Engineer: The target is a bacterial thioredoxin, a small redox protein, and the binder is a nanobody.

Target sequence: MKIVNSTEFKNEIESGIVLVDFFATWCGPCKMLAPVLEGLSSEMEGKAKIIKVDIDQSPDLADQFQISSVPTMIVFKDGQKADMLVGFLPKERIQESILKLI

Starting nanobody: EVQLVESGGGLVQAGESLRLSCAASGSISSFNRVGWYRQPPGKQREGVAAIFIKGSTGYAESVKGRFAISKANAKNTVYLQMNSLRPEDTAVYYCKVTRSGNSYWGQGTQVTVSS

In silico complex, binder last:
């Protein structure tokens, strides 16, 4: 899964369904979520894209979306925020948020 | 412009406690996130603890239960209480704040924990 910065972000989310995982490298629940999202990314190939934003490397993105805890996932459809998922969640719950937008 | 000055570092024995302070030149209630980071000898800087904009806190797993971050808005100061210190906590500790998409760092304070 790709970690994107502020200069890449707009292009990465502008079309299709994109789930963005806002994380920090020091965050334990974020580390637990990573393999869940890796598996989901494989299953959703061609249907949705999963990318990551490091809140320490891209504080402007974290501020723009008012990230108040990590992990926080935001699902975009064609550049528009469609859902927000806070904290660790099992794959099925995250997948449900993506599938309702297809 | 934001200026940050850390203090309270020093040499301590394993198992002891230490409290770091970070004095900010502006109102700390206006920052989107405040936090502590550390750089162990010969390693990359790593996150330790943060207070997010809505007041929730986050901790690195290696310090959870031993360290506590707090702030005193009236004093424009961020604190890190470090209990049950271990030699692996030895590092330069940095205060960081974010506001309007920018990060501001202090110059750091050395913490050395001997066994």
């Amino acid at each position: 899964m790709k970690i994107v910065n502020s200069t890449e972000f707009k292009n990465e989310i502008e079309s299709g369904i994109v789930l963005v995982d806002f994380f920090a490298t020091w965050c334990g629940p974020c580390k637990m979520l990573a393999p869940v999202l890796e598996g989901l990314s494989s299953e959703m190939e061609g249907k949705a894209k999963i990318i990551k934003v490091d809140i320490d490397q891209s504080p402007d993105l974290a501020d723009q979306f008012q990230i108040s805890s990590v992990p926080t996932m935001i699902v975009f459809k064609d550049g528009q925020k469609a859902d927000m998922l806070v904290g660790f969640l099992p794959k099925e719950r995250i997948q449900e948020s993506i599938l309702k937008l297809i | 412009e934001v200026q940050l000055v850390e203090s309270g570092g020093g040499l301590v024995q394993a198992g002891e406690s230490l409290r770091l302070s970070c004095a900010a030149s502006g109102s700390i209630s206006s920052f989107n996130r405040v936090g502590w980071y550390r750089q162990p000898p010969g390693k990359q800087r790593e996150g330790v603890a943060a207070i997010f904009i809505k007041g929730s806190t986050g901790y690195a797993e290696s310090v959870k239960g031993r360290f506590a971050i707090s702030k005193a808005n009236a004093k424009n100061t961020v604190y890190l209480q470090m209990n049950s210190l271990r030699p692996e906590d030895t590092a330069v500790y940095y205060c960081k704040v974010t506001r309007s998409g920018n990060s501001y760092w202090g110059q750091g304070t050395q913490v050395t924990v001997s066994s």

Where is the site?

Analyst: It spans target loop residues W26, C27, I55, D56 and I67 to V70, plus helical G28, P59, D60, A62 and D63. Numbering runs sequentially along each chain, following no antibody scheme. All structures and binding effects here are computed, so they are plausible guesses rather than measurements.

Engineer: The first step is S56G, in the nanobody's CDR2. Is it an improvement or a regression?

Analyst: Neither; predicted binding is on par, and the start remains the running best. With or without the serine side chain, the nanobody cannot be placed reliably on the target.

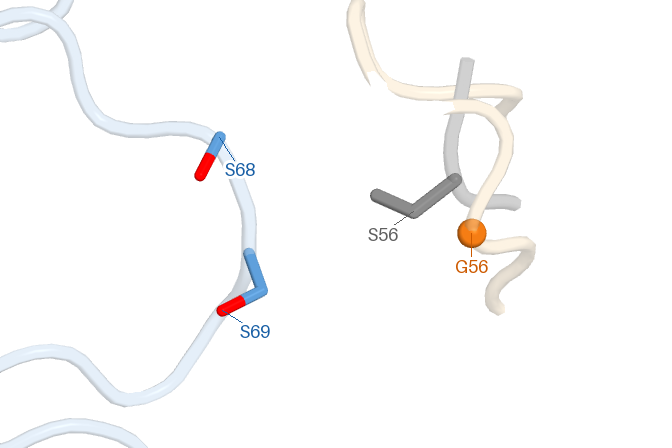
S56G near target S68 and S69, with the old side chain gray, the new one orange and target residues blue. In every panel, a dashed line is a polar contact in that particular model; a bond that most other predictions lack is treated as absent in the text.

Engineer: Is complex formation favoured or disfavoured by G101L, in CDR3?

Analyst: Disfavoured, in the prediction. Leucine adds bulk and restricts the backbone, but without a dependable pose the cause stays open.

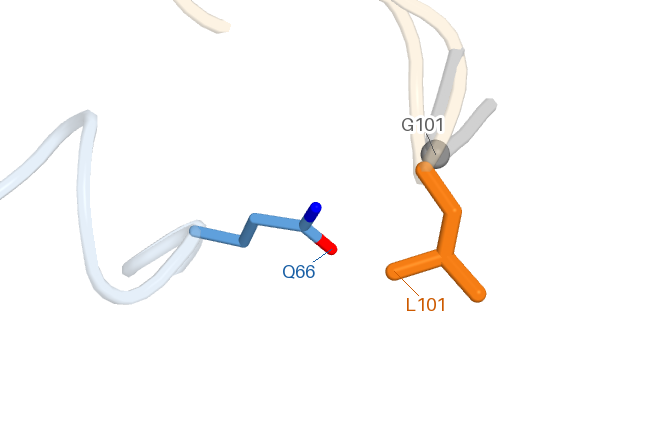
G101L near target Q66, with the old binder laid onto the new pose.

Engineer: Summarise the binding consequence of S103D, also in CDR3.

Analyst: Reduced predicted binding. The substitution adds a negative charge, though no trustworthy contacts link that to the loss.

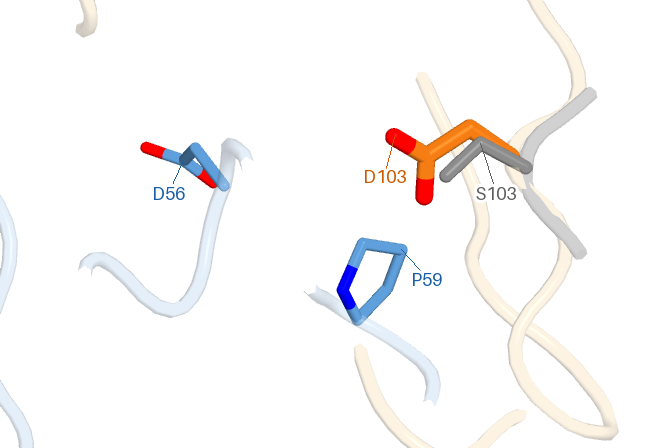
S103D with target D56 and P59.

Engineer: Explain what I53A, in CDR2, does to binding.

Analyst: It is predicted to impair binding. Alanine removes most of a hydrophobic side chain, but the docking is too uncertain to show why that matters.

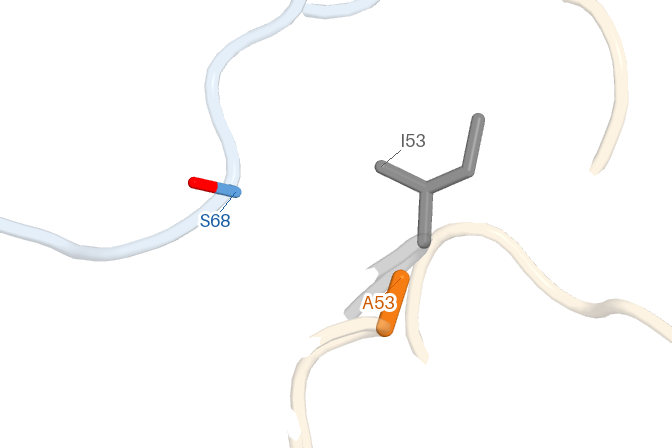
I53A with target S68.

Engineer: Would S56L bind less well than the running best?

Analyst: Yes, it is expected to. This position may tolerate trimming better than added bulk, although neither variant has a settled pose.

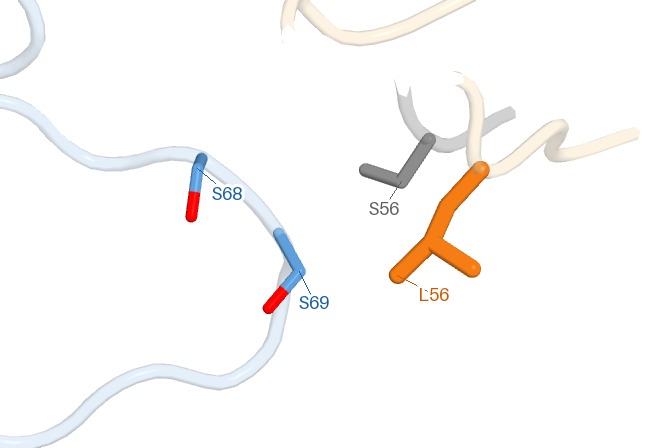
S56L with target S68 and S69.

Engineer: Is G101K an improvement or a regression?

Analyst: A predicted regression. Lysine and leucine both lose to glycine, which suggests a need for smallness or flexibility, though the placement remains unreliable.

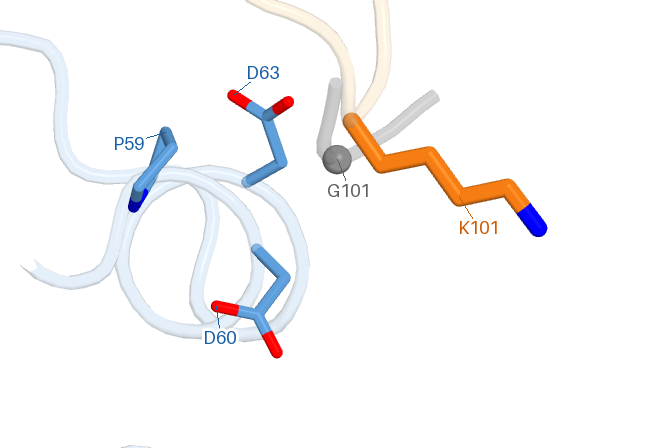
G101K with target P59, D60 and D63.

Engineer: Does R99H, in CDR3, favour or disfavour complex formation?

Analyst: It disfavours the modelled complex. A long cation becomes a mostly neutral ring, with no dependable contacts to explain the result.

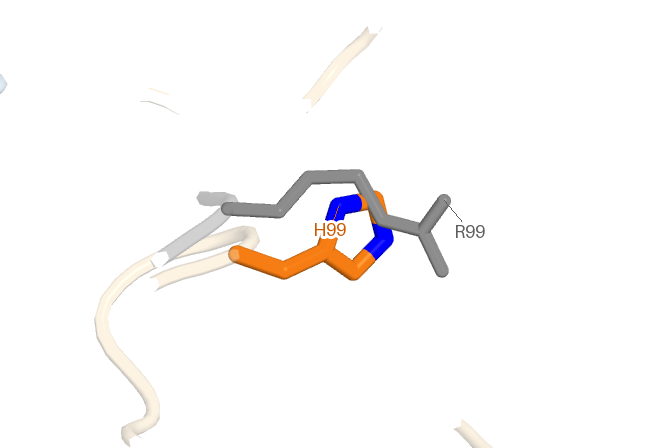
R99H, with no target residue close enough to draw.

Engineer: Sum up the effect of R33L, in CDR1.

Analyst: Greatly enhanced predicted binding, making this the running best. The nanobody now takes a definite pose, with its L33 against target W26. Leucine plausibly suits that broad indole ring better than arginine, whose charge is costly to bury.

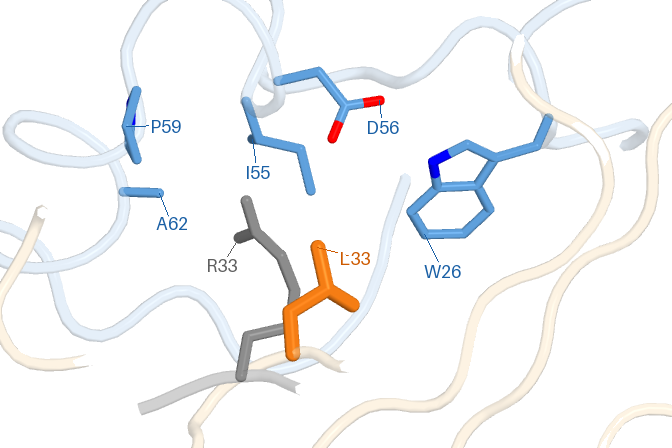
R33L with target W26, I55, D56, P59 and A62.

Engineer: With that carried forward, what does L33V do?

Analyst: It sharply impairs computed binding, so leucine stays. Valine loses the contact with target W26 and finds no steady replacement, probably because it is too short. Binder Y37 now meets W26, and binder N32 and S56 gain hydrogen bonds to target D63 and the S68 backbone respectively, but these do not compensate.

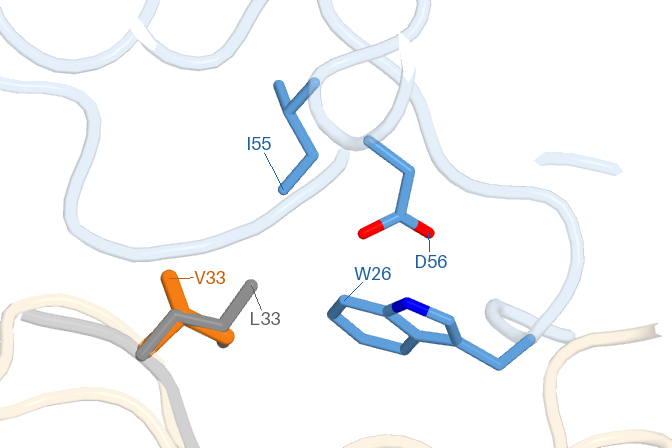
L33V with target W26, I55 and D56.

Engineer: Would G58V, in CDR2, bind less well than the running best?

Analyst: No, it is predicted to bind better, and it is kept alongside R33L. Glycine only grazes target W26, whereas valine nestles against W26, C27 and V70, apparently filling a hydrophobic gap. Binder Y37, K54 and S56 gain packing with target W26, S68 and S69 respectively. Meanwhile W26 loses its packing with binder L33 and F52 and its backbone hydrogen bond with binder Y59, so the gain comes with a wider rearrangement.

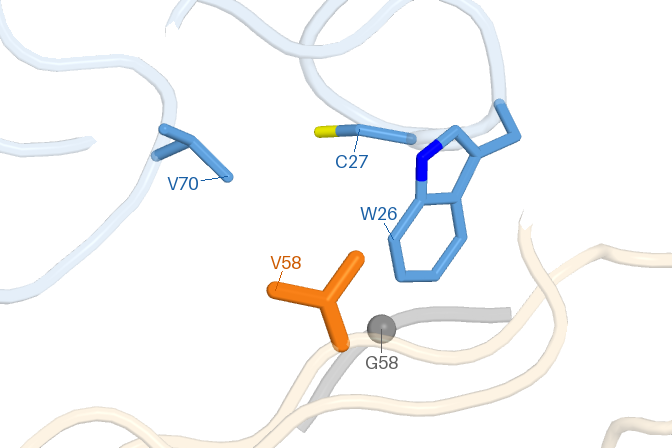
G58V with target W26, C27 and V70.

Engineer: Is N32D, in CDR1, an improvement or a regression over that design?

Analyst: A regression in predicted binding. Asparagine rests against target D63 and hydrogen-bonds to it and to the target's I67 backbone. Aspartate lacks the amide donor and puts a negative charge beside D63, so repulsion is likely. Binder S100 and G101 also lose their backbone bonds to D63, and binder T98 leaves target P59.

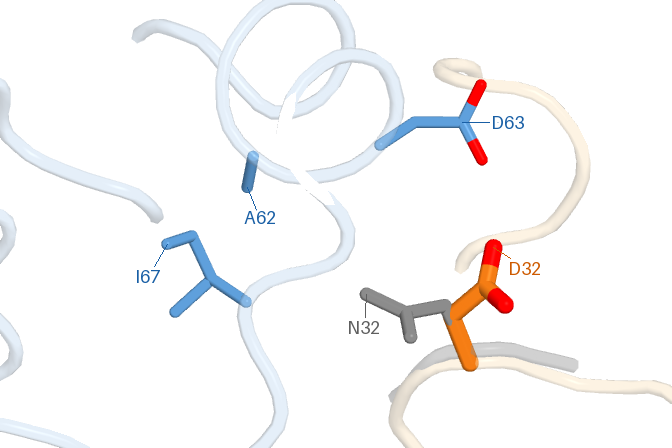
N32D with target A62, D63 and I67.

Engineer: Is complex formation favoured or disfavoured by I53R?

Analyst: Neither, as modelled, and the running best stands. Neither isoleucine nor arginine touches the target steadily here, though that leaves alanine's earlier loss unexplained.

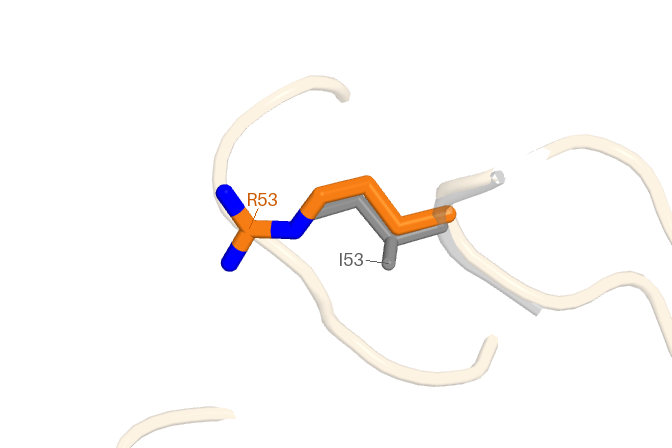
I53R, with no target residue near enough to show.

Engineer: Summarise the consequence of F52Q, in CDR2.

Analyst: Greatly reduced predicted binding. Phenylalanine lies against target I55 and the stretch from I67 to V70. Glutamine keeps only the S69 packing and adds a hydrogen bond to the V70 backbone. Binder I53 gains packing and a backbone bond with target S68, but binder K54, S56 and V58 lose target S68, S69 and C27 respectively. New polar bonds seem a poor exchange for the ring's broad coverage.

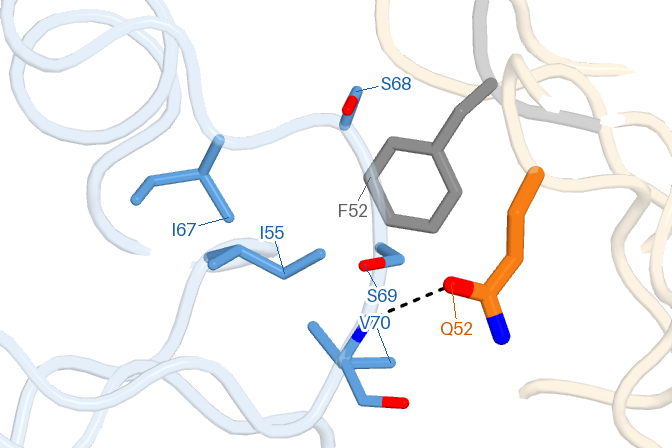
F52Q with target I55 and I67 to V70.

Engineer: Explain what A50Y, also in CDR2, does to binding.

Analyst: It severely impairs modelled binding. Alanine sits against target W26, and tyrosine additionally reaches I55 and D56, hydrogen-bonding to the latter. However, binder Y37 loses its packing with W26 and D56, and binder K54 with target S68. The large ring probably crowds out a useful neighbour.

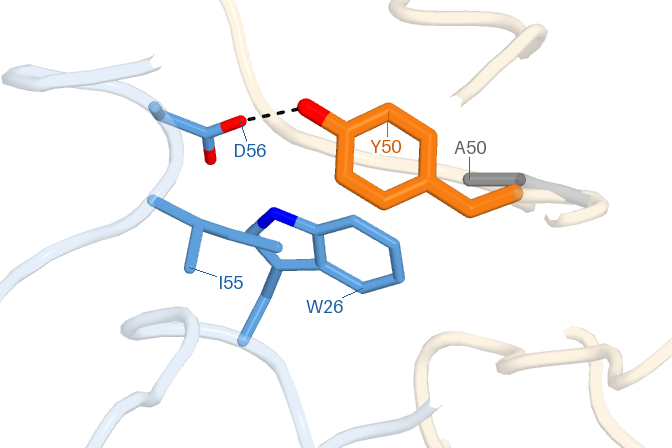
A50Y with target W26, I55 and D56.

Engineer: Would S100G, in CDR3, bind less well?

Analyst: No, about as well in the prediction, and serine stays. The hydrogen bond to target D63 comes from the binder's backbone, so glycine makes it too.

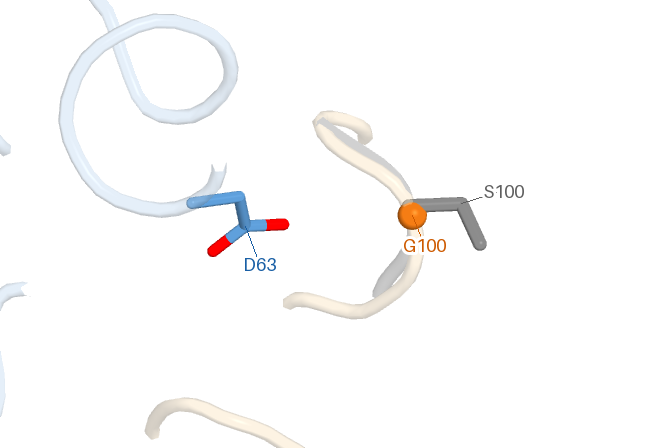
S100G with target D63.

Engineer: Is S100R an improvement or a regression?

Analyst: Neither; computed binding is on par, so it is not kept. Arginine merely brushes target D63, and the backbone bonds from binder positions 100 and 101 disappear. The contacts do not explain why this costs so little.

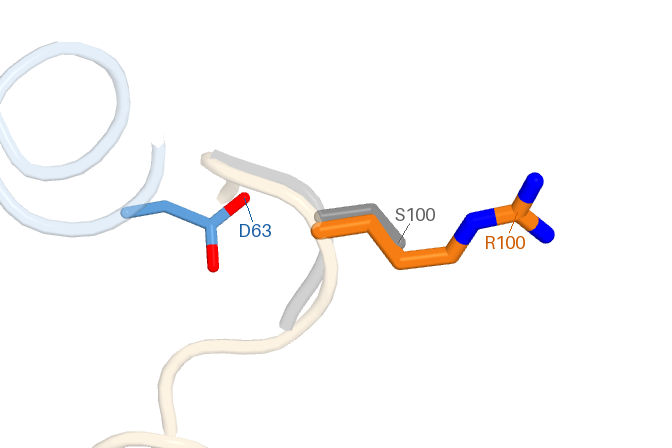
S100R with target D63.

Engineer: Does the step to Y59F, in CDR2, favour or disfavour the complex?

Analyst: Neither; predicted formation is about the same, and tyrosine stays. Both rings only skim target W26, so the hydroxyl appears dispensable.

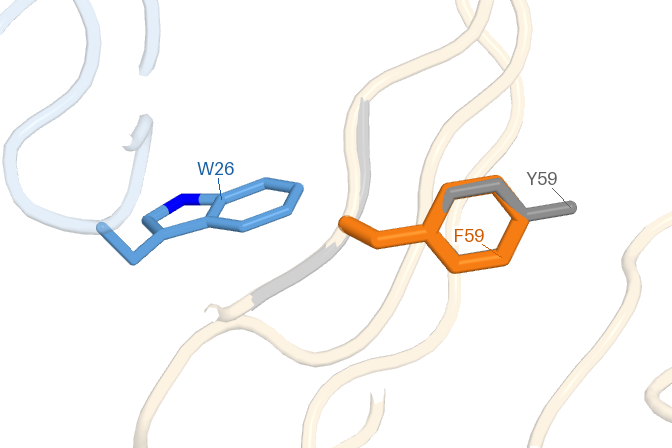
Y59F with target W26.

Engineer: Sum up the effect of F52D.

Analyst: Much weaker predicted binding. The ring's packing against target I55 and I67 to V70 goes, and no reliable pose remains. A short, charged side chain presumably suits this largely nonpolar patch poorly.

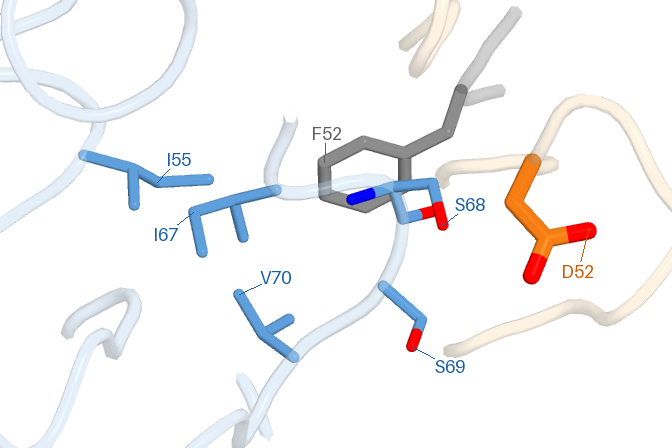
F52D with target I55 and I67 to V70.

Engineer: What does F52S do to binding?

Analyst: It heavily impairs predicted binding, again leaving the pose uncertain. Serine and glutamine are neutral, so charge alone cannot explain the losses at this position. The likelier common cause is the missing hydrophobic ring.

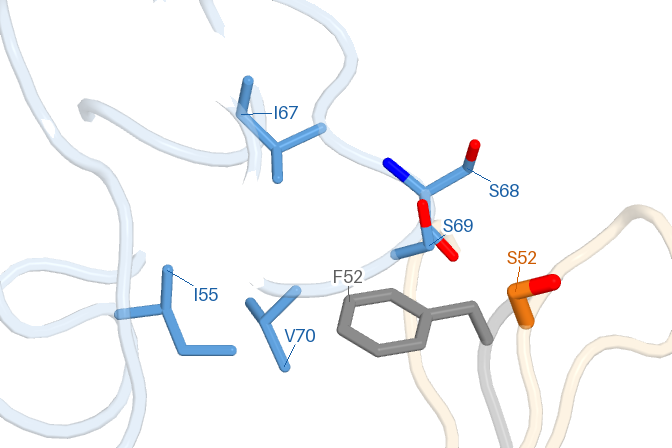
F52S with target I55 and I67 to V70.

Engineer: Which design is best overall?

Analyst: The one carrying R33L and G58V. It is predicted to bind far better than the start, with a confidently modelled interface.

Final sequence: EVQLVESGGGLVQAGESLRLSCAASGSISSFNLVGWYRQPPGKQREGVAAIFIKGSTVYAESVKGRFAISKANAKNTVYLQMNSLRPEDTAVYYCKVTRSGNSYWGQGTQVTVSS

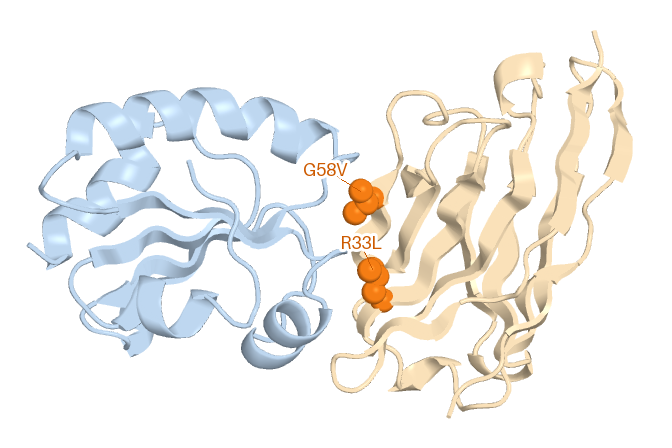
The whole final complex, with the target pale blue, the binder pale orange and side chains that differ from the start as orange spheres.

Engineer: What does this target want from a binder?

Analyst: The predictions favour well-fitted hydrophobic side chains around target W26, I55 and V70. On the binder, that means phenylalanine at 52, valine at 58 and a small residue at 50, leaving room for framework Y37. Leucine is preferred at 33, although its comparisons precede G58V, after which its W26 contact is gone.

At the target's acidic residues, the predictions favour hydrogen-bond donors, notably binder N32 facing D63. Target D56 takes a hydrogen bond from binder Y37 and a salt bridge from binder K96, though no substitution tests those positions directly. Binder positions 59 and 100 tolerate the changes tried.

The things to avoid, by these predictions, are a negative charge beside target D63, polar replacements for binder F52, and bulk at binder position 50, where extra contacts come at a neighbour's expense.